Designing a nanobody against a glutaredoxin domain protein

The surface this nanobody covers centres on a cysteine-containing loop and the helix that follows it, where nonpolar side chains lie among acidic ones. It belongs to a glutaredoxin domain-containing protein from Bacillota.

Target sequence: MINKKVVFGSSMCPDCIVMKNELDKRGIKYLYLDINENLANLKKFLIFRENSAFDFAKKNGSIGIPAMVINDGEKIIFSIEEFDKLF

Starting nanobody: QVQLVESGGGLVQPGGSLRLSCAASGFPSGEFSKYAMGWFRQAPGQGLEAVAAISARRGYTYYADSVKGRFTISRDNSKNTLYLQMNSLRAEDTAVYYCAAVRSGGGRSFGPGHYWGQGTLVTVSS

All structures and binding outcomes here are computational estimates, with no measurement behind them. Residues are numbered sequentially along each chain, without an antibody scheme. Mutations are always in the binder, and each variant is built on and compared with the reference, the best design so far.

Problem: What happens with A53→I and I54→G in CDR2, plus G105→R and R108→S in CDR3?

Solution: Predicted affinity falls steeply. In the starting design, binder A53 rests against target I17, while the backbones of G105 and R108 hydrogen-bond to target D15 and I65. Larger side chains at 53 and 105 may crowd these contacts, but the variant yields no reliable pose to check.

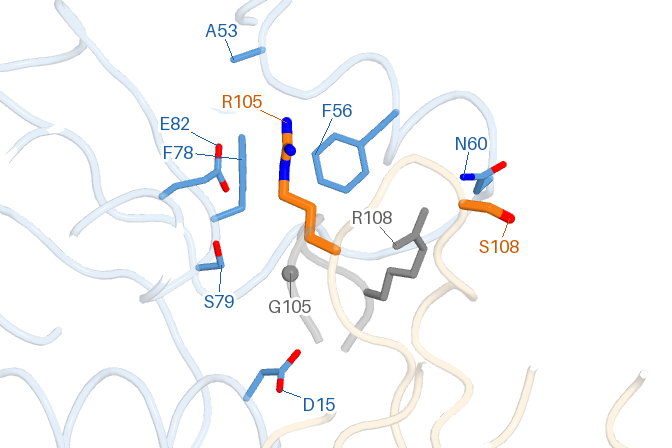
G105→R and R108→S near target D15, F56 and F78, with old side chains gray, new ones orange and target residues blue. These views use one predicted model apiece and draw its polar contacts as dashes; a bond that most other predictions lack is treated as absent in the text.

Problem: How does G38→I in CDR1 fare alongside R108→Y?

Solution: The pair is predicted to weaken binding. I38 presses on target P14, and Y108 trades a backbone hydrogen bond for packing against target M12, C13, I63 and I65. However, binder framework residue F40 loses target P14 and I17, suggesting that the new bulk displaces useful packing.

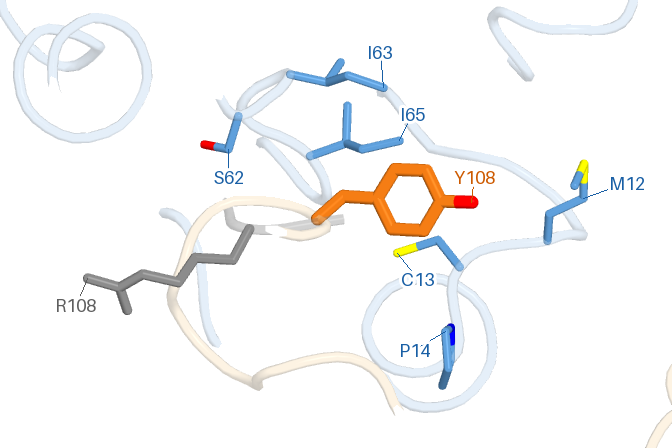
R108→Y beside target M12, C13, I63 and I65.

Problem: What follows from Y60→G in CDR2 and S109→T in CDR3?

Solution: Predicted affinity is about level, and the reference stays. Threonine retains serine's hydroxyl and its hydrogen bonds to target I65. Glycine gives up the tyrosine's contact with target E22, apparently at little cost in this pose.

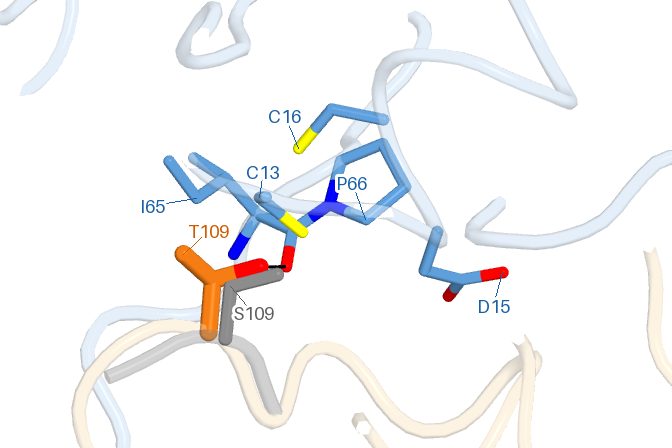
S109→T beside target C13 and I65.

Problem: What do M37→L in CDR1 and G106→R in CDR3 do?

Solution: They are expected to enhance affinity, and both enter the reference. Position 37 only grazes target P14 before and after, as 106 does target F56, so the contacts do not explain the gain.

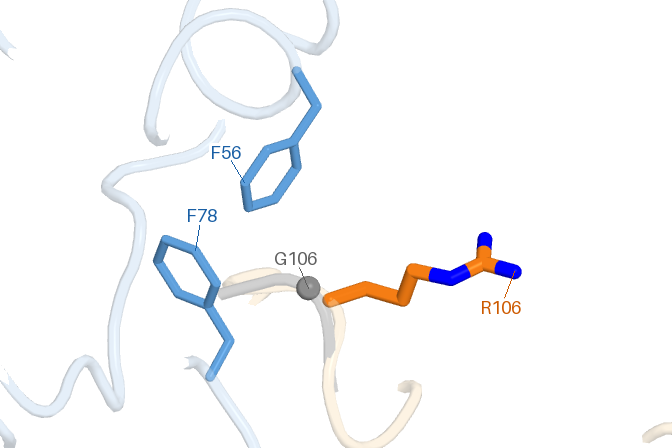
G106→R near target F56 and F78.

Problem: What if the reversions L37→M and R106→G accompany S104→P in CDR3?

Solution: This variant underperforms in silico. Proline still touches target D15 but cannot donate serine's hydrogen bond, and binder G105 also loses its bond to that aspartate. These losses may matter, though the reversions could equally be responsible.

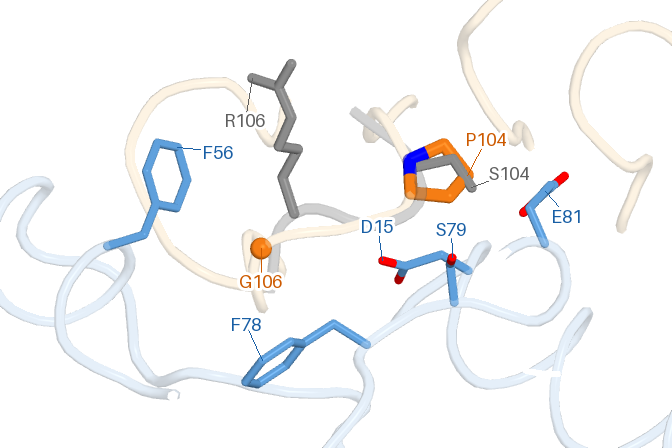
S104→P and R106→G near target D15, F56 and F78.

Problem: Where does Y62→T in CDR2 lead, combined with R103→F, R106→Y and P112→R in CDR3?

Solution: Binding is predicted to weaken greatly, and no dependable pose emerges. In the reference, binder Y62 lies against target I17 and N21, and P112 against target N60 and G61. Threonine may be too short to replace the ring, but the four effects cannot be separated.

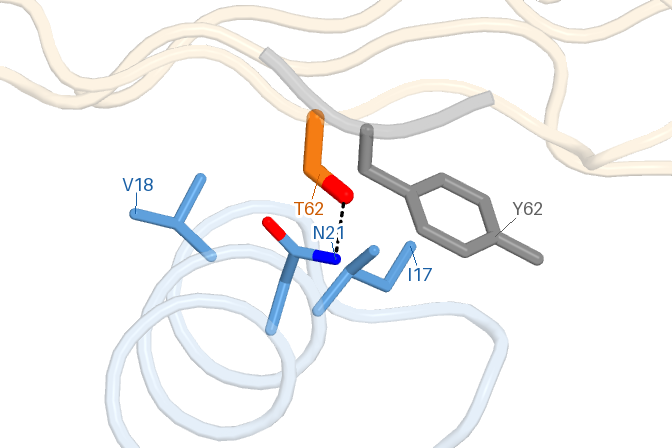
Y62→T beside target I17, V18 and N21.

Problem: How does the design respond to V102→H, R106→F and P112→Q, all in CDR3?

Solution: Predicted affinity hardly moves, so none is kept. Valine packs against target P14 and D15, whereas histidine hydrogen-bonds to D15 and touches target C13, P14 and I65. The pose shifts, and neither F106 nor Q112 holds a lasting contact, so gains and losses may cancel.

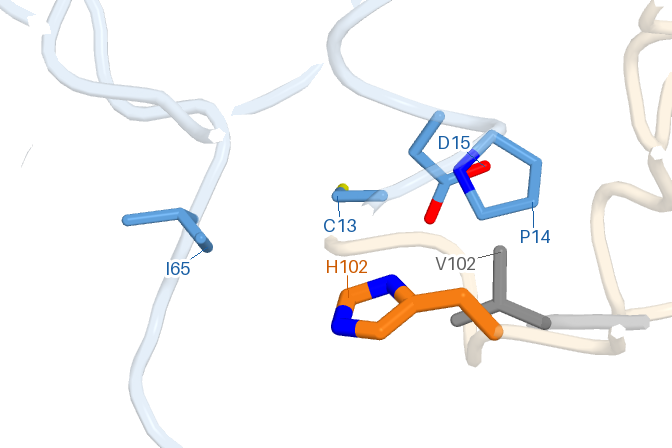
V102→H among target C13, P14, D15 and I65.

Problem: What comes of G30→D in CDR1 with G105→S and R108→M?

Solution: Predicted affinity rises, making this the reference. Little changes at the mutated sites: 30 stays off the target, 105 keeps its backbone bond to target D15, and 108 still brushes target N60. The gain may come from a shift in pose, which brings binder A53 onto target P14 and lets binder Y60 pack against target I80 and hydrogen-bond to target R26.

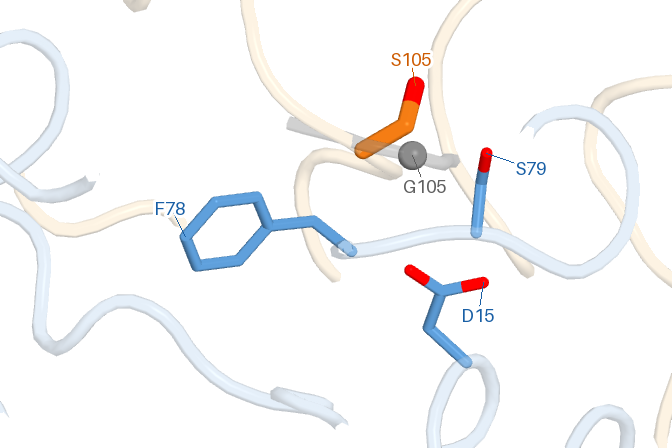
G105→S near target D15, F78 and S79.

Problem: What is the effect of R57→D in CDR2 with S104→T, R106→N and M108→L?

Solution: The set is expected to reduce affinity sharply. In the reference, binder R106 now lies against target F56 and F78 and forms a salt bridge with target E82, all of which the short, neutral asparagine loses. D57 leaves target E81, plausibly through charge repulsion, and T104 drops the hydrogen bond to target D15. New packing of L108 against target K59 and N60 does not appear to compensate.

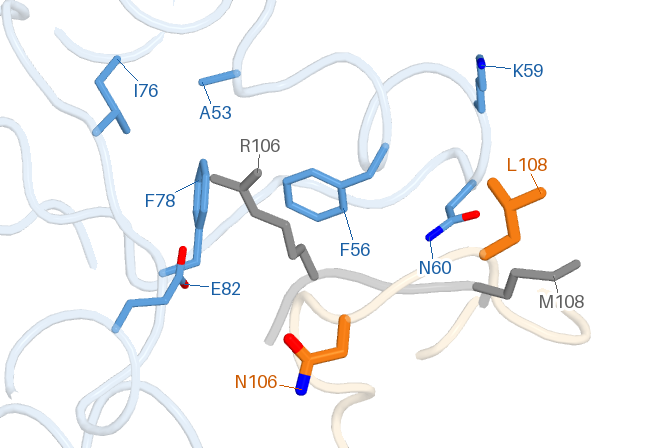
R106→N and M108→L near target F56, K59, N60, F78 and E82.

Problem: How do S33→G in CDR1 and V102→G, S105→G and F110→L in CDR3 perform?

Solution: Together they underperform in silico. Without its side chain, position 102 no longer nestles against target C13, P14 and D15, a plausible cause. Position 105 also loses its bond to target D15, while 33 and 110 have no stable contact either way.

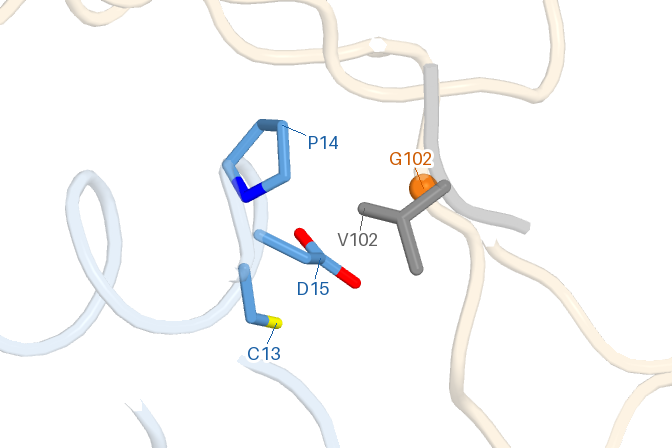
V102→G beside target C13, P14 and D15.

Problem: What should we expect from G38→A, Y60→F, S105→A and S109→N?

Solution: Predicted affinity falls. F60 keeps its packing against target E22 and I80 but lacks the hydroxyl to bond with target R26. A105 exchanges a bond to target D15 for contact with target F56 and F78. The lost polar contacts may outweigh A38's new packing against target P14, while position 109 stays on target N60.

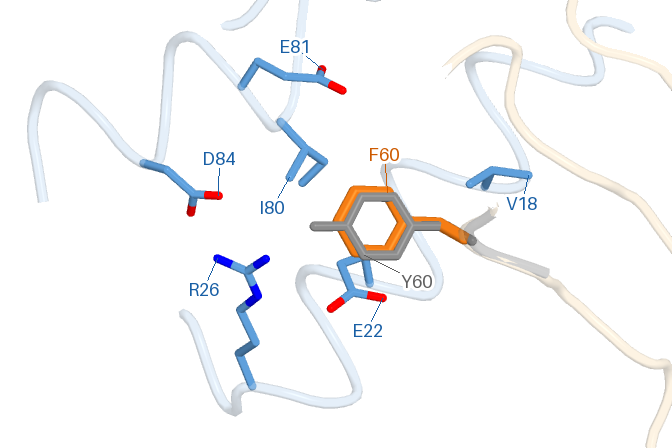
Y60→F among target V18, E22, R26 and I80.

Problem: What about A56→G in CDR2 with V102→I and R106→G?

Solution: They are predicted to weaken binding severely, leaving no trustworthy pose. Binder A56 has no regular contact to lose, but glycine at 106 cannot supply arginine's packing or its salt bridge to target E82. Isoleucine may also fit poorly beside target P14, although the earlier histidine argues against size alone.

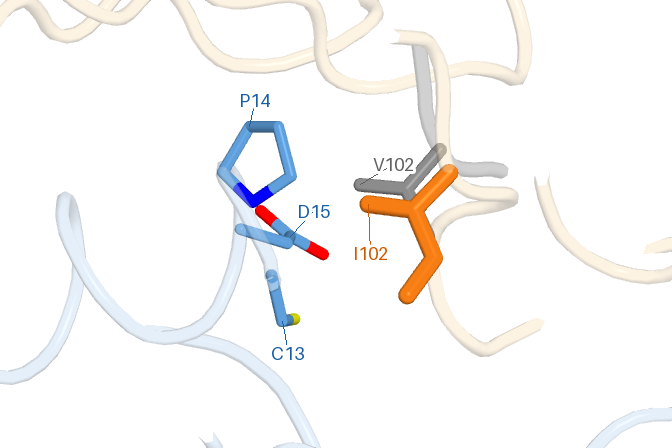
V102→I beside target C13, P14 and D15.

Problem: What results from F32→Y and K34→Y in CDR1, with S105→G and H114→Y in CDR3?

Solution: The variant outperforms the reference in silico and replaces it. Where H114 only skims target M12 and C13, the longer tyrosine hydrogen-bonds to the M12 backbone. Binder R106 adds packing against target E82, G105 gives up the bond to target D15, and positions 32 and 34 remain off the interface. Y114 is a plausible contributor, though it is not tested alone.

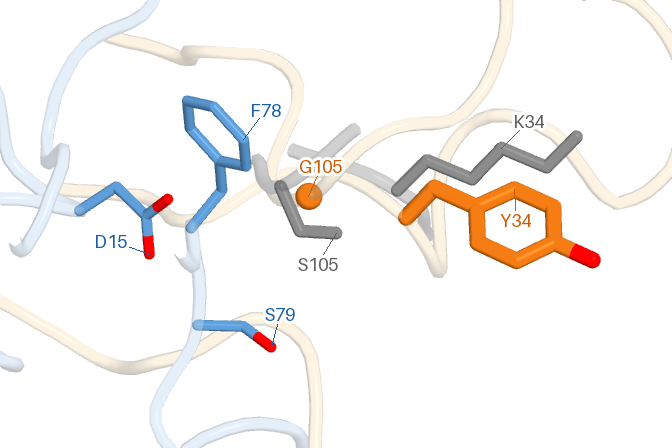
S105→G and K34→Y, shown with target D15, F78 and S79.

Problem: How does CDR2 take A53→L and R57→H?

Solution: Predicted affinity falls a long way, and the complex cannot be modelled with confidence. Binder A53 fits against target P14 and I17, where leucine may lack room, as isoleucine may have earlier. Histidine also replaces a positive side chain beside target E81 with a mostly neutral one.

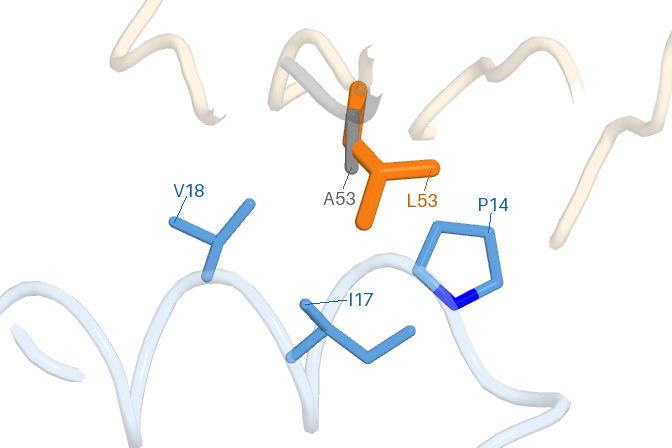
A53→L beside target P14, I17 and V18.

Problem: What happens when R58→I in CDR2 joins G105→S and S109→I?

Solution: The combination is expected to reduce affinity greatly. I58 still touches target E81 but cannot form arginine's salt bridges to target E81 and D84. I109 swaps a backbone hydrogen bond to target N60 for packing, and S105 settles against target F56 and F78. Extra packing seems a poor substitute for the polar contacts.

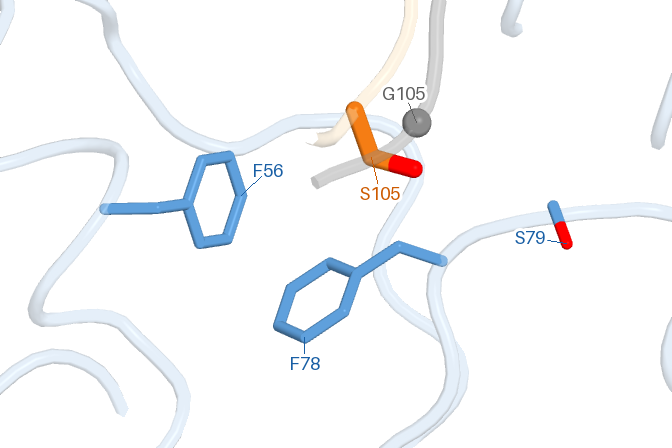
G105→S near target F56, F78 and S79.

Problem: What do A36→F in CDR1 and Y60→K bring?

Solution: The variant underperforms by a wide margin in silico. Alanine sits against target P14 and D15, whereas the bulkier ring meets target D15 and V18. K60 forms a salt bridge with target E22 but loses target I80 and R26. Binder A53, R57 and R58 also lose packing, suggesting that CDR2 is unseated.

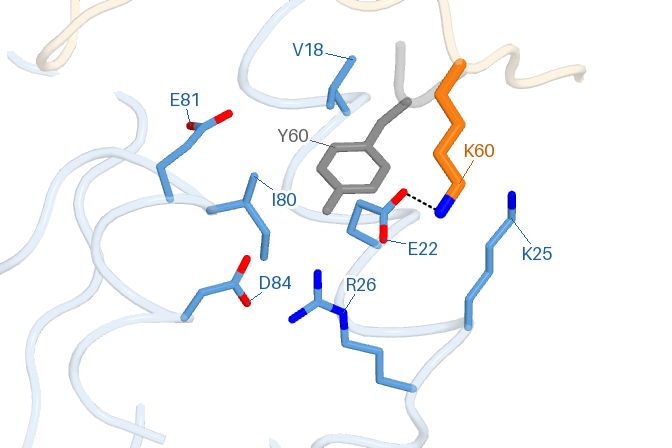
Y60→K among target E22, R26 and I80.

The best design overall carries G30→D, F32→Y, K34→Y, M37→L, G106→R, R108→M and H114→Y, with position 105 back at glycine. Its interface is modelled confidently, and its predicted affinity is far above the start's.

Final nanobody: QVQLVESGGGLVQPGGSLRLSCAASGFPSDEYSYYALGWFRQAPGQGLEAVAAISARRGYTYYADSVKGRFTISRDNSKNTLYLQMNSLRAEDTAVYYCAAVRSGRGMSFGPGYYWGQGTLVTVSS

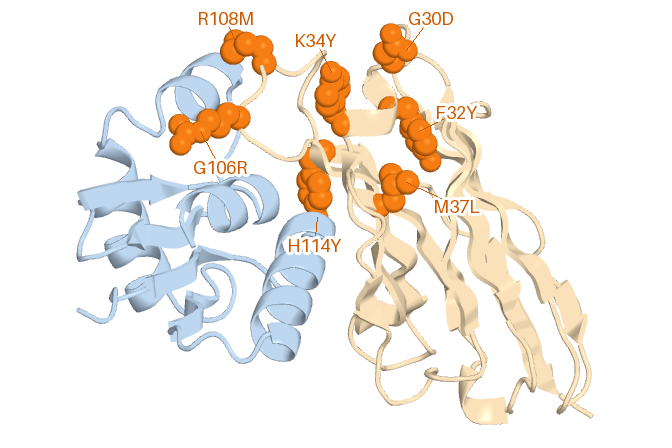
The final complex, with the target pale blue, the binder pale orange and side chains that differ from the start as orange spheres.

So what does this target want? Because the mutations come in groups, each preference is an inference. Around target P14, D15 and I17, the predictions favor small binder residues at 36, 38 and 53, aromatic F40 and Y62, a side chain such as valine at 102, and serine at 104 to bond with target D15. They favor tyrosine at binder 60, reaching target R26 and I80, and at 114, reaching the backbone of target M12.

Opposite acidic target E81, E82 and D84, they favor arginines at binder 57, 58 and 106, the last also covering target F56 and F78. Binder residues 107 to 109 hold target N60 through backbone bonds and packing. The predictions argue against adding bulk at the small positions, emptying position 102, or giving up established salt bridges and hydrogen bonds for nonpolar contact.